# A minibinder against the strands of holo-[acyl-carrier-protein] synthase

The binder covered a surface of Spiroplasma holo-[acyl-carrier-protein] synthase built mainly from β-strands, where isoleucines and valines lay beside serines and charged residues. Two helices of the 86-residue minibinder rested on it.

Target: MIKNVGIDIVKNNRITASPEFVKKLLSPVEYEYYSKISNLNRQIEYLAGRWAAKEAIIKAINHERIVLNEISITLSDNKIIVVDGVPLQRNEQLNVSISHEQEYSVAVAILSENN

Starting binder: SKKYIREFDYDPEKNELIIRLKDENGKIIAESKIVKSLEIKEIQKAILDLFKKIIKELKGLSHEDKKKLFAEFTKDLIKFLKKLNQ

In silico complex, binder last:
């Protein structure tokens, strides 16, 4: 049963990848991946996607105390999105999807519940 | 400012939902379909598909107006989906 949906959109060219911004946005695991990206456009796209996804998550969970760099969004095996660092109840699931279109990154977070 | 119409067309026999954005004259700007069972992954896919189409079709809409439109669409969609699950 769907409890809530969060969505966010980020314009890629609004990103300035300062060390301060990146450290506030990315978890340590995400930063390790990010630091190996050599292409600037791919770096910006990665940051925009993570920002949109984490804002969507915050909107779906509706918590005031979620910190962006405490959320980890990673890929396990072949492209399955895994989300850690989000306060979920035992019977709750969070599904997150990220997509890119032109100069935008869009993310959807769906909070659902099993009974 | 332009007004947009948000439409959710559900077929209970097929268990299919079409989500649409229309302009103020009723012309379809973008649509996407959620088929069978209304699984979470199919809902996510349809939402992203619709919003990507809106980005392509409404290039002149500002970033802030796109963000507001997506938020309003999502709010209405959540209300509709919760009614379907009652």
């Amino acid at each position: 049963m769907i409890k809530n949906v969060g969505i966010d959109i980020v314009k890629n060219n609004r990103i300035t990848a300062s060390p301060e911004f990146v450290k506030k946005l990315l978890s340590p695991v995400e930063y390790e991946y990010y630091s190996k990206i050599s292409n600037l456009n791919r770096q910006i796209e990665y940051l925009a996607g993570r920002w949109a996804a984490k804002e969507a998550i915050i909107k779906a969970i509706n918590h005031e105390r979620i910190v962006l760099n405490e959320i980890s969004i990673t890929l396990s095996d072949n492209k399955i999105i895994v989300v850690d660092g989000v306060p979920l109840q035992r019977n709750e699931q969070l599904n997150v999807s990220i997509s890119h279109e032109q100069e935008y990154s869009v993310a959807v977070a769906i909070l659902s519940e099993n009974n | 400012s332009k007004k947009y119409i948000r439409e959710f067309d559900y077929d209970p026999e097929k268990n299919e939902l079409i989500i649409r954005l229309k302009d103020e004259n009723g012309k379809i700007i973008a649509e996407s379909k959620i088929v069978k069972s209304l699984e979470i992954k199919e809902i996510q896919k349809a939402i992203l598909d619709l919003f990507k189409k809106i980005i392509k079709e409404l290039k002149g809409l500002s970033h802030e107006d796109k963000k507001k439109l997506f938020a309003e669409f999502t709010k209405d969609l959540i209300k509709f989906l919760k009614k379907l699950n009652q």

All structures and effects on binding were computational predictions, not measurements. Each round made several replacements in the parent, the best binder so far, so none was tested alone.

## Round 1: Ile55→Trp, Lys82→Glu

Binder Ile55 touched target Ile9, Glu101 and Tyr104; Lys82 hydrogen-bonded to the target's Lys3 backbone. The variant seemed, by prediction, to bind far less strongly than the parent. Tryptophan lost Glu101, perhaps through its bulk, and glutamate made no steady contact.

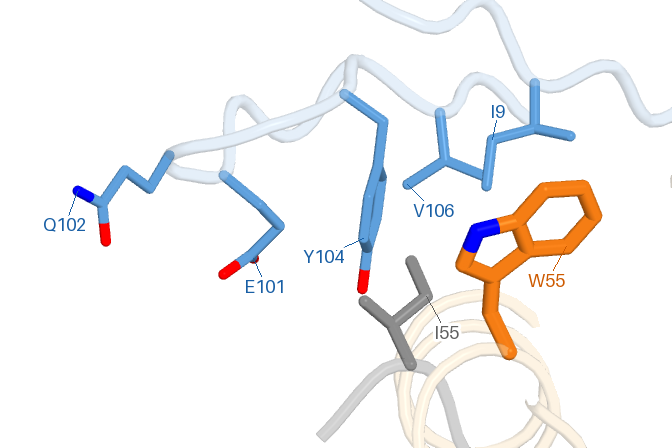
Ile55→Trp beside target Ile9, Glu101 and Tyr104, with the old side chain gray, the new orange and the target blue. These views use one predicted model apiece and draw its polar contacts as dashes; the description keeps to bonds found in a majority of the models.

## Round 2: His63→Glu, Lys66→Phe, Phe73→Leu

Binder His63 and Lys66 touched target Ile9 and Tyr104, His63 also reached Val10, and Phe73 had no steady contact. This form was predicted to grip more tightly and became the parent. Glu63 added a salt bridge to target Arg14 and a hydrogen bond to the Lys11 backbone, while Phe66 offered Ile9 and Tyr104 a nonpolar ring. Either could have helped.

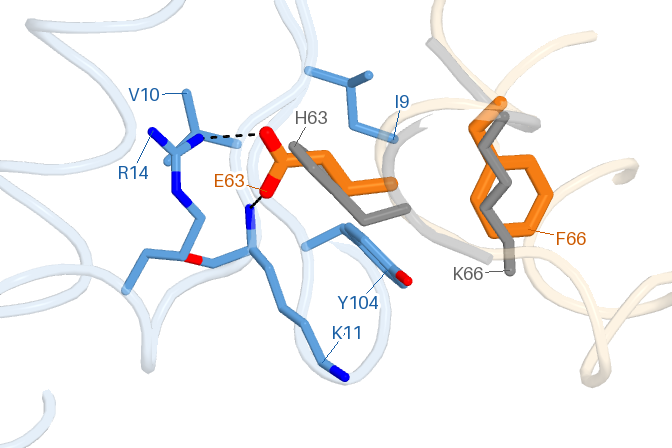
His63→Glu and Lys66→Phe with target Ile9, Lys11, Arg14 and Tyr104.

## Round 3: Lys41→Glu, Phe51→Ala

Binder Lys41 grazed target Asn95, and Phe51 lay against Ile7, Val106 and Val108. Put simply, the pair made the modelled binder stick far less tightly. Glu41 had no steady partner, and Ala51 scarcely reached the hydrophobic patch, probably leaving a cavity.

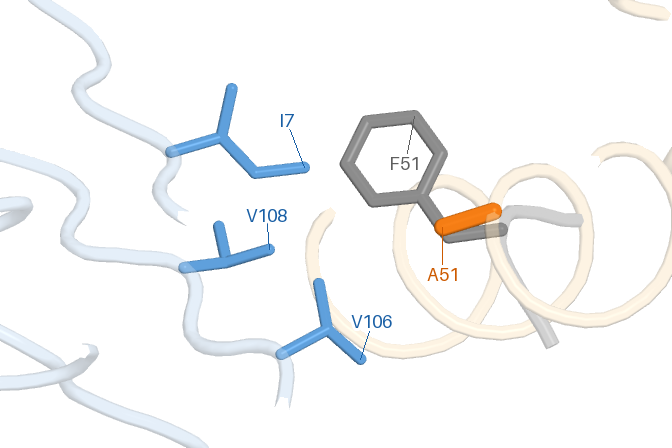
Phe51→Ala with target Ile7, Val106 and Val108.

## Round 4: Gln44→Leu, Glu63→Trp

Binder Gln44 hydrogen-bonded to target Ser97 and the Asn95 backbone; Glu63 paired with Arg14. The complex was predicted to hold far less tightly than the parent's. No reliable arrangement emerged to explain why, although neither new side chain could form a salt bridge.

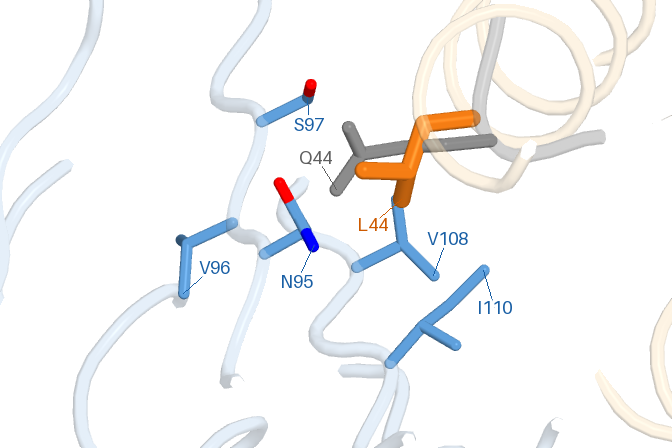
Gln44→Leu with target Asn95, Ser97 and Ile110.

## Round 5: Gln44→Ala, Lys56→Arg

Besides its hydrogen bonds, binder Gln44 touched target Val96 and Ile110; Lys56 rested against Glu101. The variant appeared to bind more strongly in the model and was carried forward. Ala44 touched only Ile110, and Arg56 formed a salt bridge with Glu101. Binder Ile43 and Leu48 gained contacts, suggesting that alanine let the helix settle closer.

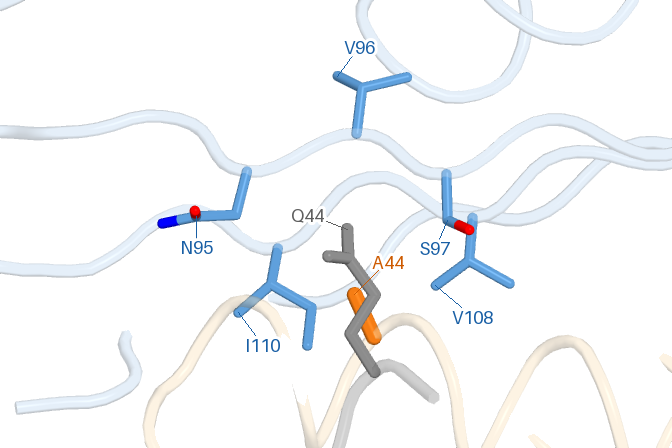
Gln44→Ala with target Asn95, Ser97 and Ile110.

## Round 6: Arg56→Lys, Glu63→His, Thr74→Ala, Ile78→Lys

Binder Arg56 and Glu63 paired with target Glu101 and Arg14, while Thr74 and Ile78 covered Val5. This form had a weaker predicted grip. Both salt bridges vanished, as did one between binder Lys67 and target Asp8, and positions 74 and 78 left Val5. Any of these losses could have contributed.

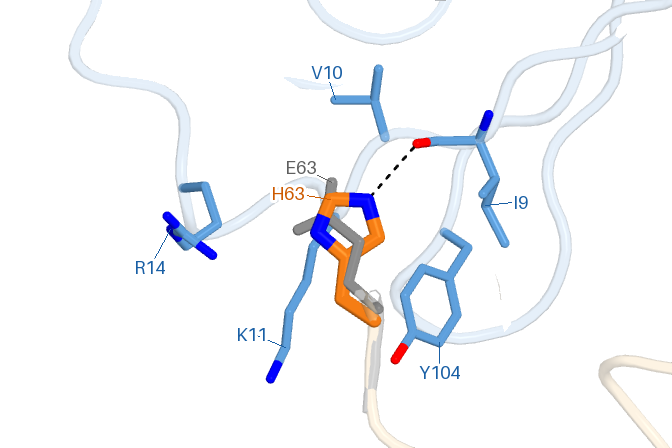
Glu63→His with target Ile9, Lys11, Arg14 and Tyr104.

## Round 7: Ile43→Tyr, Leu81→Val

Binder Ile43 touched target Ile110, and Leu81 touched Ile2. Together the replacements made the binder stick less tightly in the prediction. Tyr43 shifted to Ile2, which the shorter Val81 hardly reached, so nonpolar packing may have thinned.

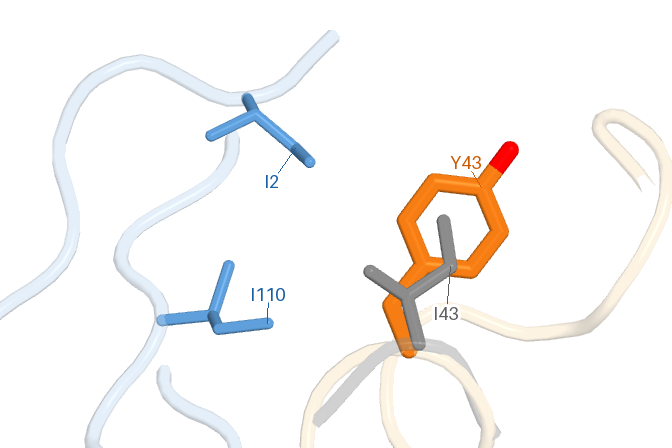
Ile43→Tyr with target Ile2 and Ile110.

## Round 8: Tyr10→Glu, Leu48→Thr, Ile78→Val

Binder Tyr10 had no steady contact, Leu48 spanned target Ser97 to Ser99 and Val106 to Val108, and Ile78 touched Val5. The modelled complex held about as tightly as the parent's, and the parent stayed. Thr48 hydrogen-bonded to both serines, perhaps offsetting its reduced packing. Val78 kept Val5 and added Ile7.

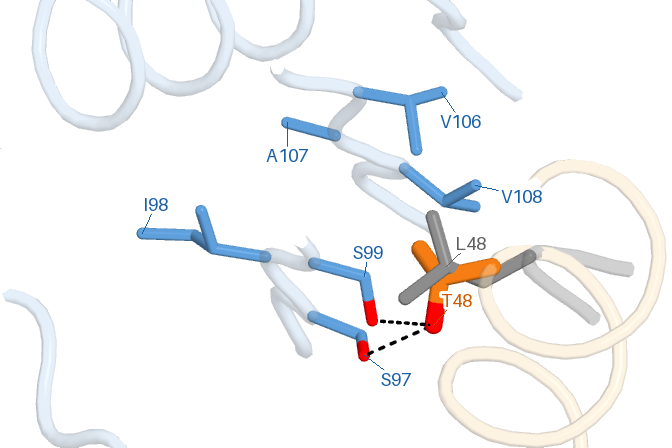
Leu48→Thr with target Ser97, Ser99 and Val108.

## Round 9: Lys41→Gln, Leu48→Met, Ile55→Asn, Asn85→Ile

Binder Lys41 grazed target Asn95, Leu48 bridged two strands, Ile55 touched Ile9, Glu101, Tyr104 and Val106, and Asn85 met Ile2. The variant was predicted to bind far less strongly. With no dependable structure, the cause stayed open, though polar asparagine seemed ill suited to the largely nonpolar surroundings of position 55.

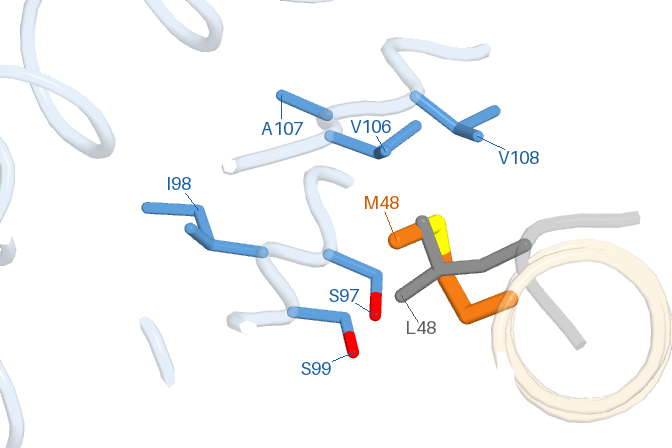
Leu48→Met with target Ser97, Ser99, Val106 and Val108.

## Round 10: Ile47→Met, Lys52→Phe

Binder Ile47 touched target Val108; Lys52 hydrogen-bonded to Ser99 and lay against Glu101. This form gripped far less tightly in the model. Both new residues touched more of the target, but Phe52 lost the hydrogen bond and may have crowded binder Ile55, which lost contact with Glu101 and Val106.

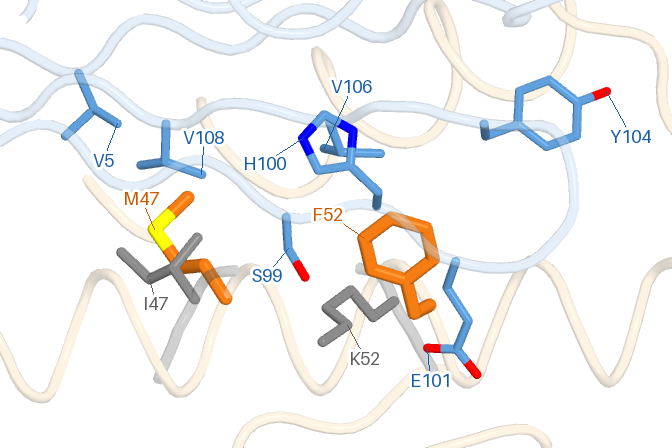
Lys52→Phe and Ile47→Met with target Val5, Ser99, Glu101 and Val108.

## Round 11: Ile40→Leu, Leu48→Arg, Lys82→Arg

Binder Ile40 touched target Asn95 and Ile110, Leu48 bridged two strands, and Lys82 met Lys3. In short, the binder was expected to stick less tightly. Leu40 left Ile110, and Arg82 bonded to the Lys3 backbone. Arg48 hydrogen-bonded to Ser97 and the Ile98 backbone but abandoned Val106 to Val108, plausibly a poor exchange.

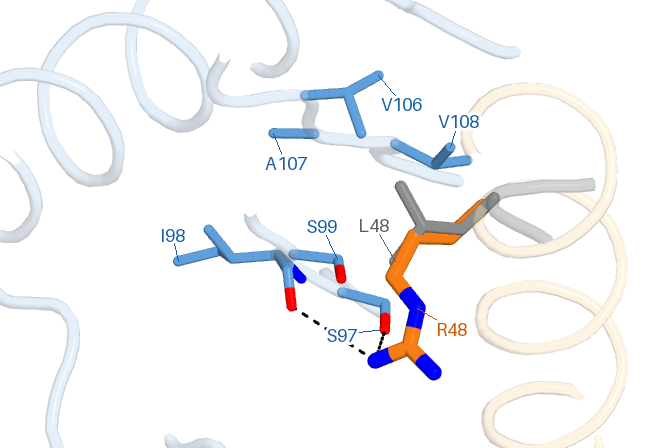
Leu48→Arg with target Ser97, Ile98, Val106 and Val108.

## Round 12: Leu81→Lys, Asn85→Arg

Binder Leu81 and Asn85 both touched target Ile2. The computed complex was far weaker than the parent's. Lys81 stayed on Ile2 and Arg85 moved to Met1. Charges may have suited these nonpolar partners poorly, but the contacts hardly explained so large a drop.

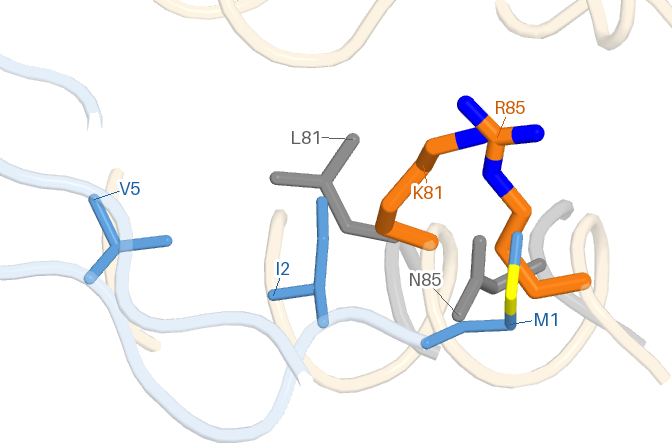
Leu81→Lys and Asn85→Arg with target Met1, Ile2 and Val5.

## Round 13: Ile43→Lys, Ala44→Val, Arg56→Lys

Binder Ile43 and Ala44 touched target Ile110, and Arg56 paired with Glu101. The variant's predicted binding was about as strong as that of the parent, which was kept. Lys43 made only glancing contact and Lys56 formed no salt bridge, but Val44 added Asn95, Val96, Ser97 and Val108, possibly compensating.

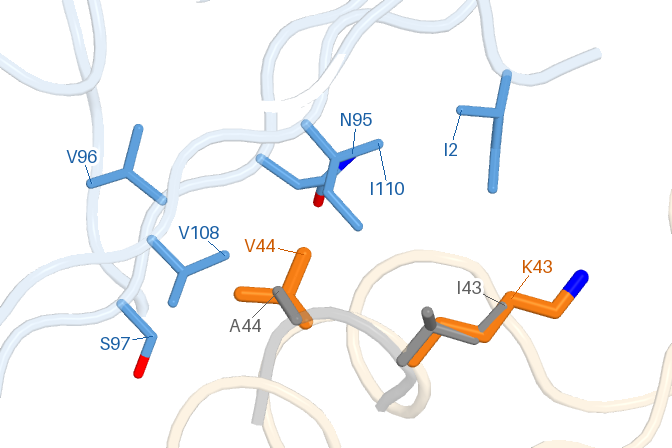
Ala44→Val and Ile43→Lys with target Ile2, Asn95, Val108 and Ile110.

## Round 14: Ile43→Val, Leu48→Phe, Ile78→Val, Asn85→Ser

Binder Ile43 touched target Ile110, Leu48 bridged two strands, Ile78 covered Val5, and Asn85 met Ile2. This form was computed to grip less tightly. Phe48 kept leucine's partners, but binder residues 40 and 43 left Ile110 and Ile47 left Val108, as though the ring had displaced the helix. Ser85 lost Ile2.

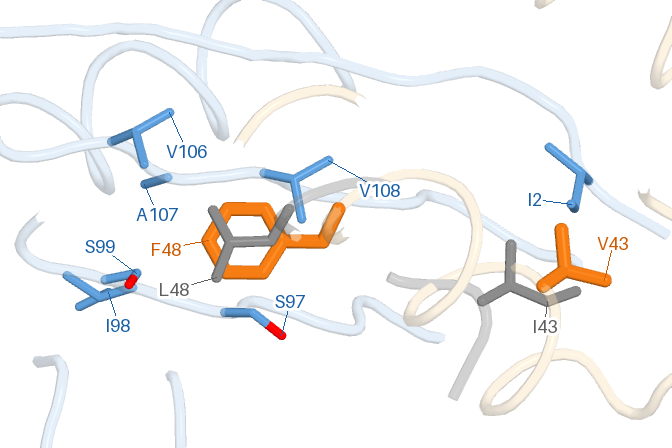
Leu48→Phe and Ile43→Val with target Ile2, Ser97, Val108 and Ile110.

## Round 15: Phe51→Ser, Glu63→Leu

Binder Phe51 lay against target Ile7 and Val108, and Glu63 paired with Arg14. The replacements made the modelled binder stick far less tightly. Ser51 only brushed Ile7 and Val106, while Leu63 touched Ile9 and Tyr104 without a salt bridge. Both losses probably mattered.

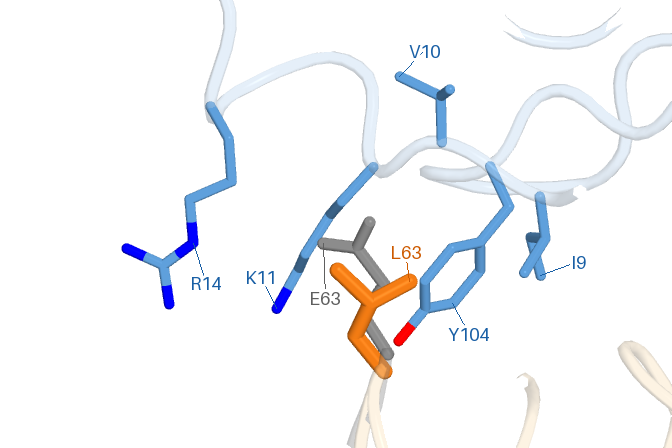
Glu63→Leu with target Ile9, Arg14 and Tyr104.

## Round 16: Pro12→Gly, Ser32→Gln, Lys41→Gln, Lys45→Asp

Binder Pro12 and Ser32 had no steady contacts; Lys41 and Lys45 skimmed target Asn95 and Ser97. The complex was predicted to hold more tightly, and this variant became the parent. Gln41 hydrogen-bonded to Asn95 and the Val96 backbone, and Asp45 to Ser97. These shorter polar groups likely matched the strand better than lysines.

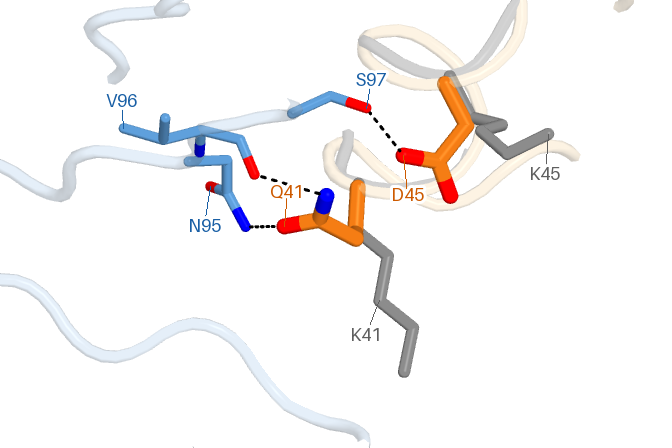
Lys41→Gln and Lys45→Asp with target Asn95, Val96 and Ser97.

## Round 17: Ala44→Tyr, Asp45→Thr

Binder Ala44 touched target Ile110, and Asp45 bonded to Ser97. The variant seemed to bind far less strongly in the prediction. Tyr44 touched more residues, but Thr45 lost contact and binder Gln41 lost both hydrogen bonds, suggesting that the ring wedged the surfaces apart.

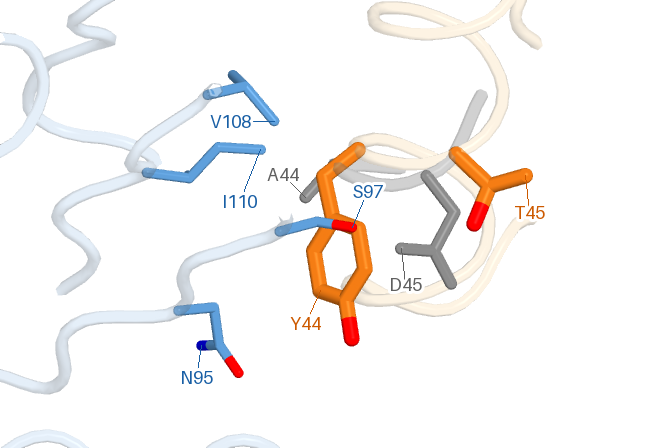
Ala44→Tyr and Asp45→Thr with target Asn95, Ser97, Val108 and Ile110.

## Round 18: Leu48→Val, Phe70→Pro

Binder Leu48 bridged two strands, and Phe70 covered target Ile7 and Ile9. This form's modelled grip was looser. Val48 lost Ile98 and Val106 without threonine's compensating hydrogen bonds. Pro70 kept both partners, though proline may have strained its helix.

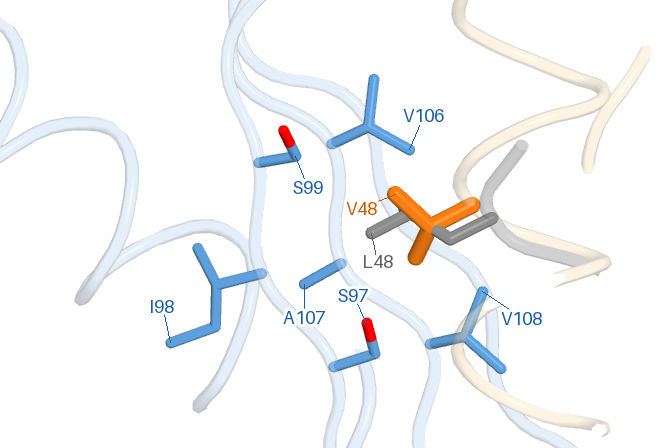
Leu48→Val with target Ser97, Ile98, Val106 and Val108.

## Round 19: Ile43→Met, Leu48→Tyr, Lys67→His, Leu81→Trp

Binder Ile43 touched target Ile110, Leu48 bridged two strands, Lys67 paired with Asp8, and Leu81 grazed Ile2 and Val5. Put simply, the binder was predicted to stick far less tightly. No trustworthy placement was found, so crowding by the larger side chains remained a guess.

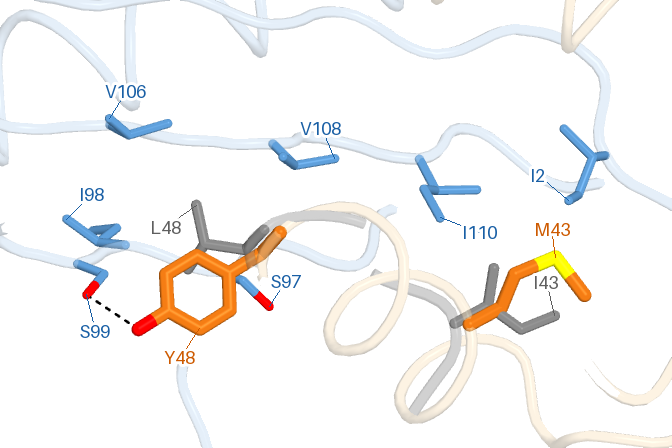
Leu48→Tyr and Ile43→Met with target Ser97, Ser99, Val108 and Ile110.

## The final design

The best binder combined the replacements of rounds 2, 5 and 16. Its interface was modelled with confidence, and its predicted binding far exceeded the starting design's.

Final binder: SKKYIREFDYDGEKNELIIRLKDENGKIIAEQKIVKSLEIQEIADAILDLFKKIIRELKGLSEEDFKKLFAELTKDLIKFLKKLNQ

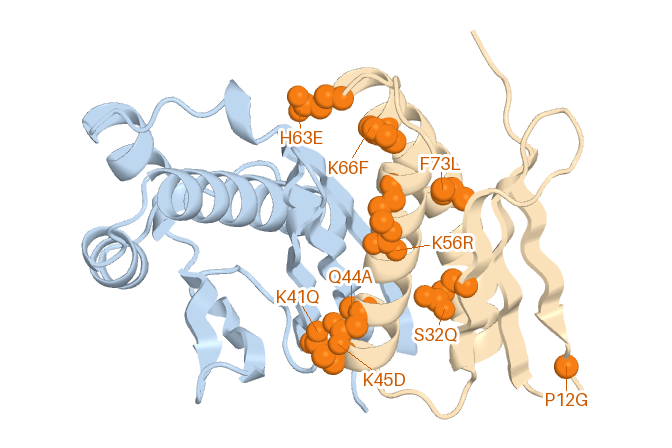
The final complex, with the target pale blue, the binder pale orange and side chains that differ from the start as orange spheres.

## What the target wanted

The predictions favored a nonpolar centre. Binder Ile47, Leu48, Phe51 and Ile55 covered target Ile7, Ile9, Val106 and Val108, supported by Phe66 and Phe70 on the second helix. Position 48 suited leucine, or threonine that bonded to the serines, and position 44 suited compact alanine or valine beside target Ile110.

Around that centre they favored matched polar groups: binder Gln41 and Asp45 along target Asn95 to Ser97, Lys52 at Ser99, Glu63 at Arg14 and Lys67 at Asp8. Binder Arg56 paired with target Glu101, although one variant with lysine there kept its predicted strength.

Predicted binding fell in variants that shrank binder Phe51, removed Glu63, put positive charges at both 81 and 85, or placed aromatic rings at 43, 44, 48, 52 or 55. Because replacements always came in groups, these were patterns rather than isolated effects, but touching more of the target was repeatedly not enough when neighbouring contacts were lost.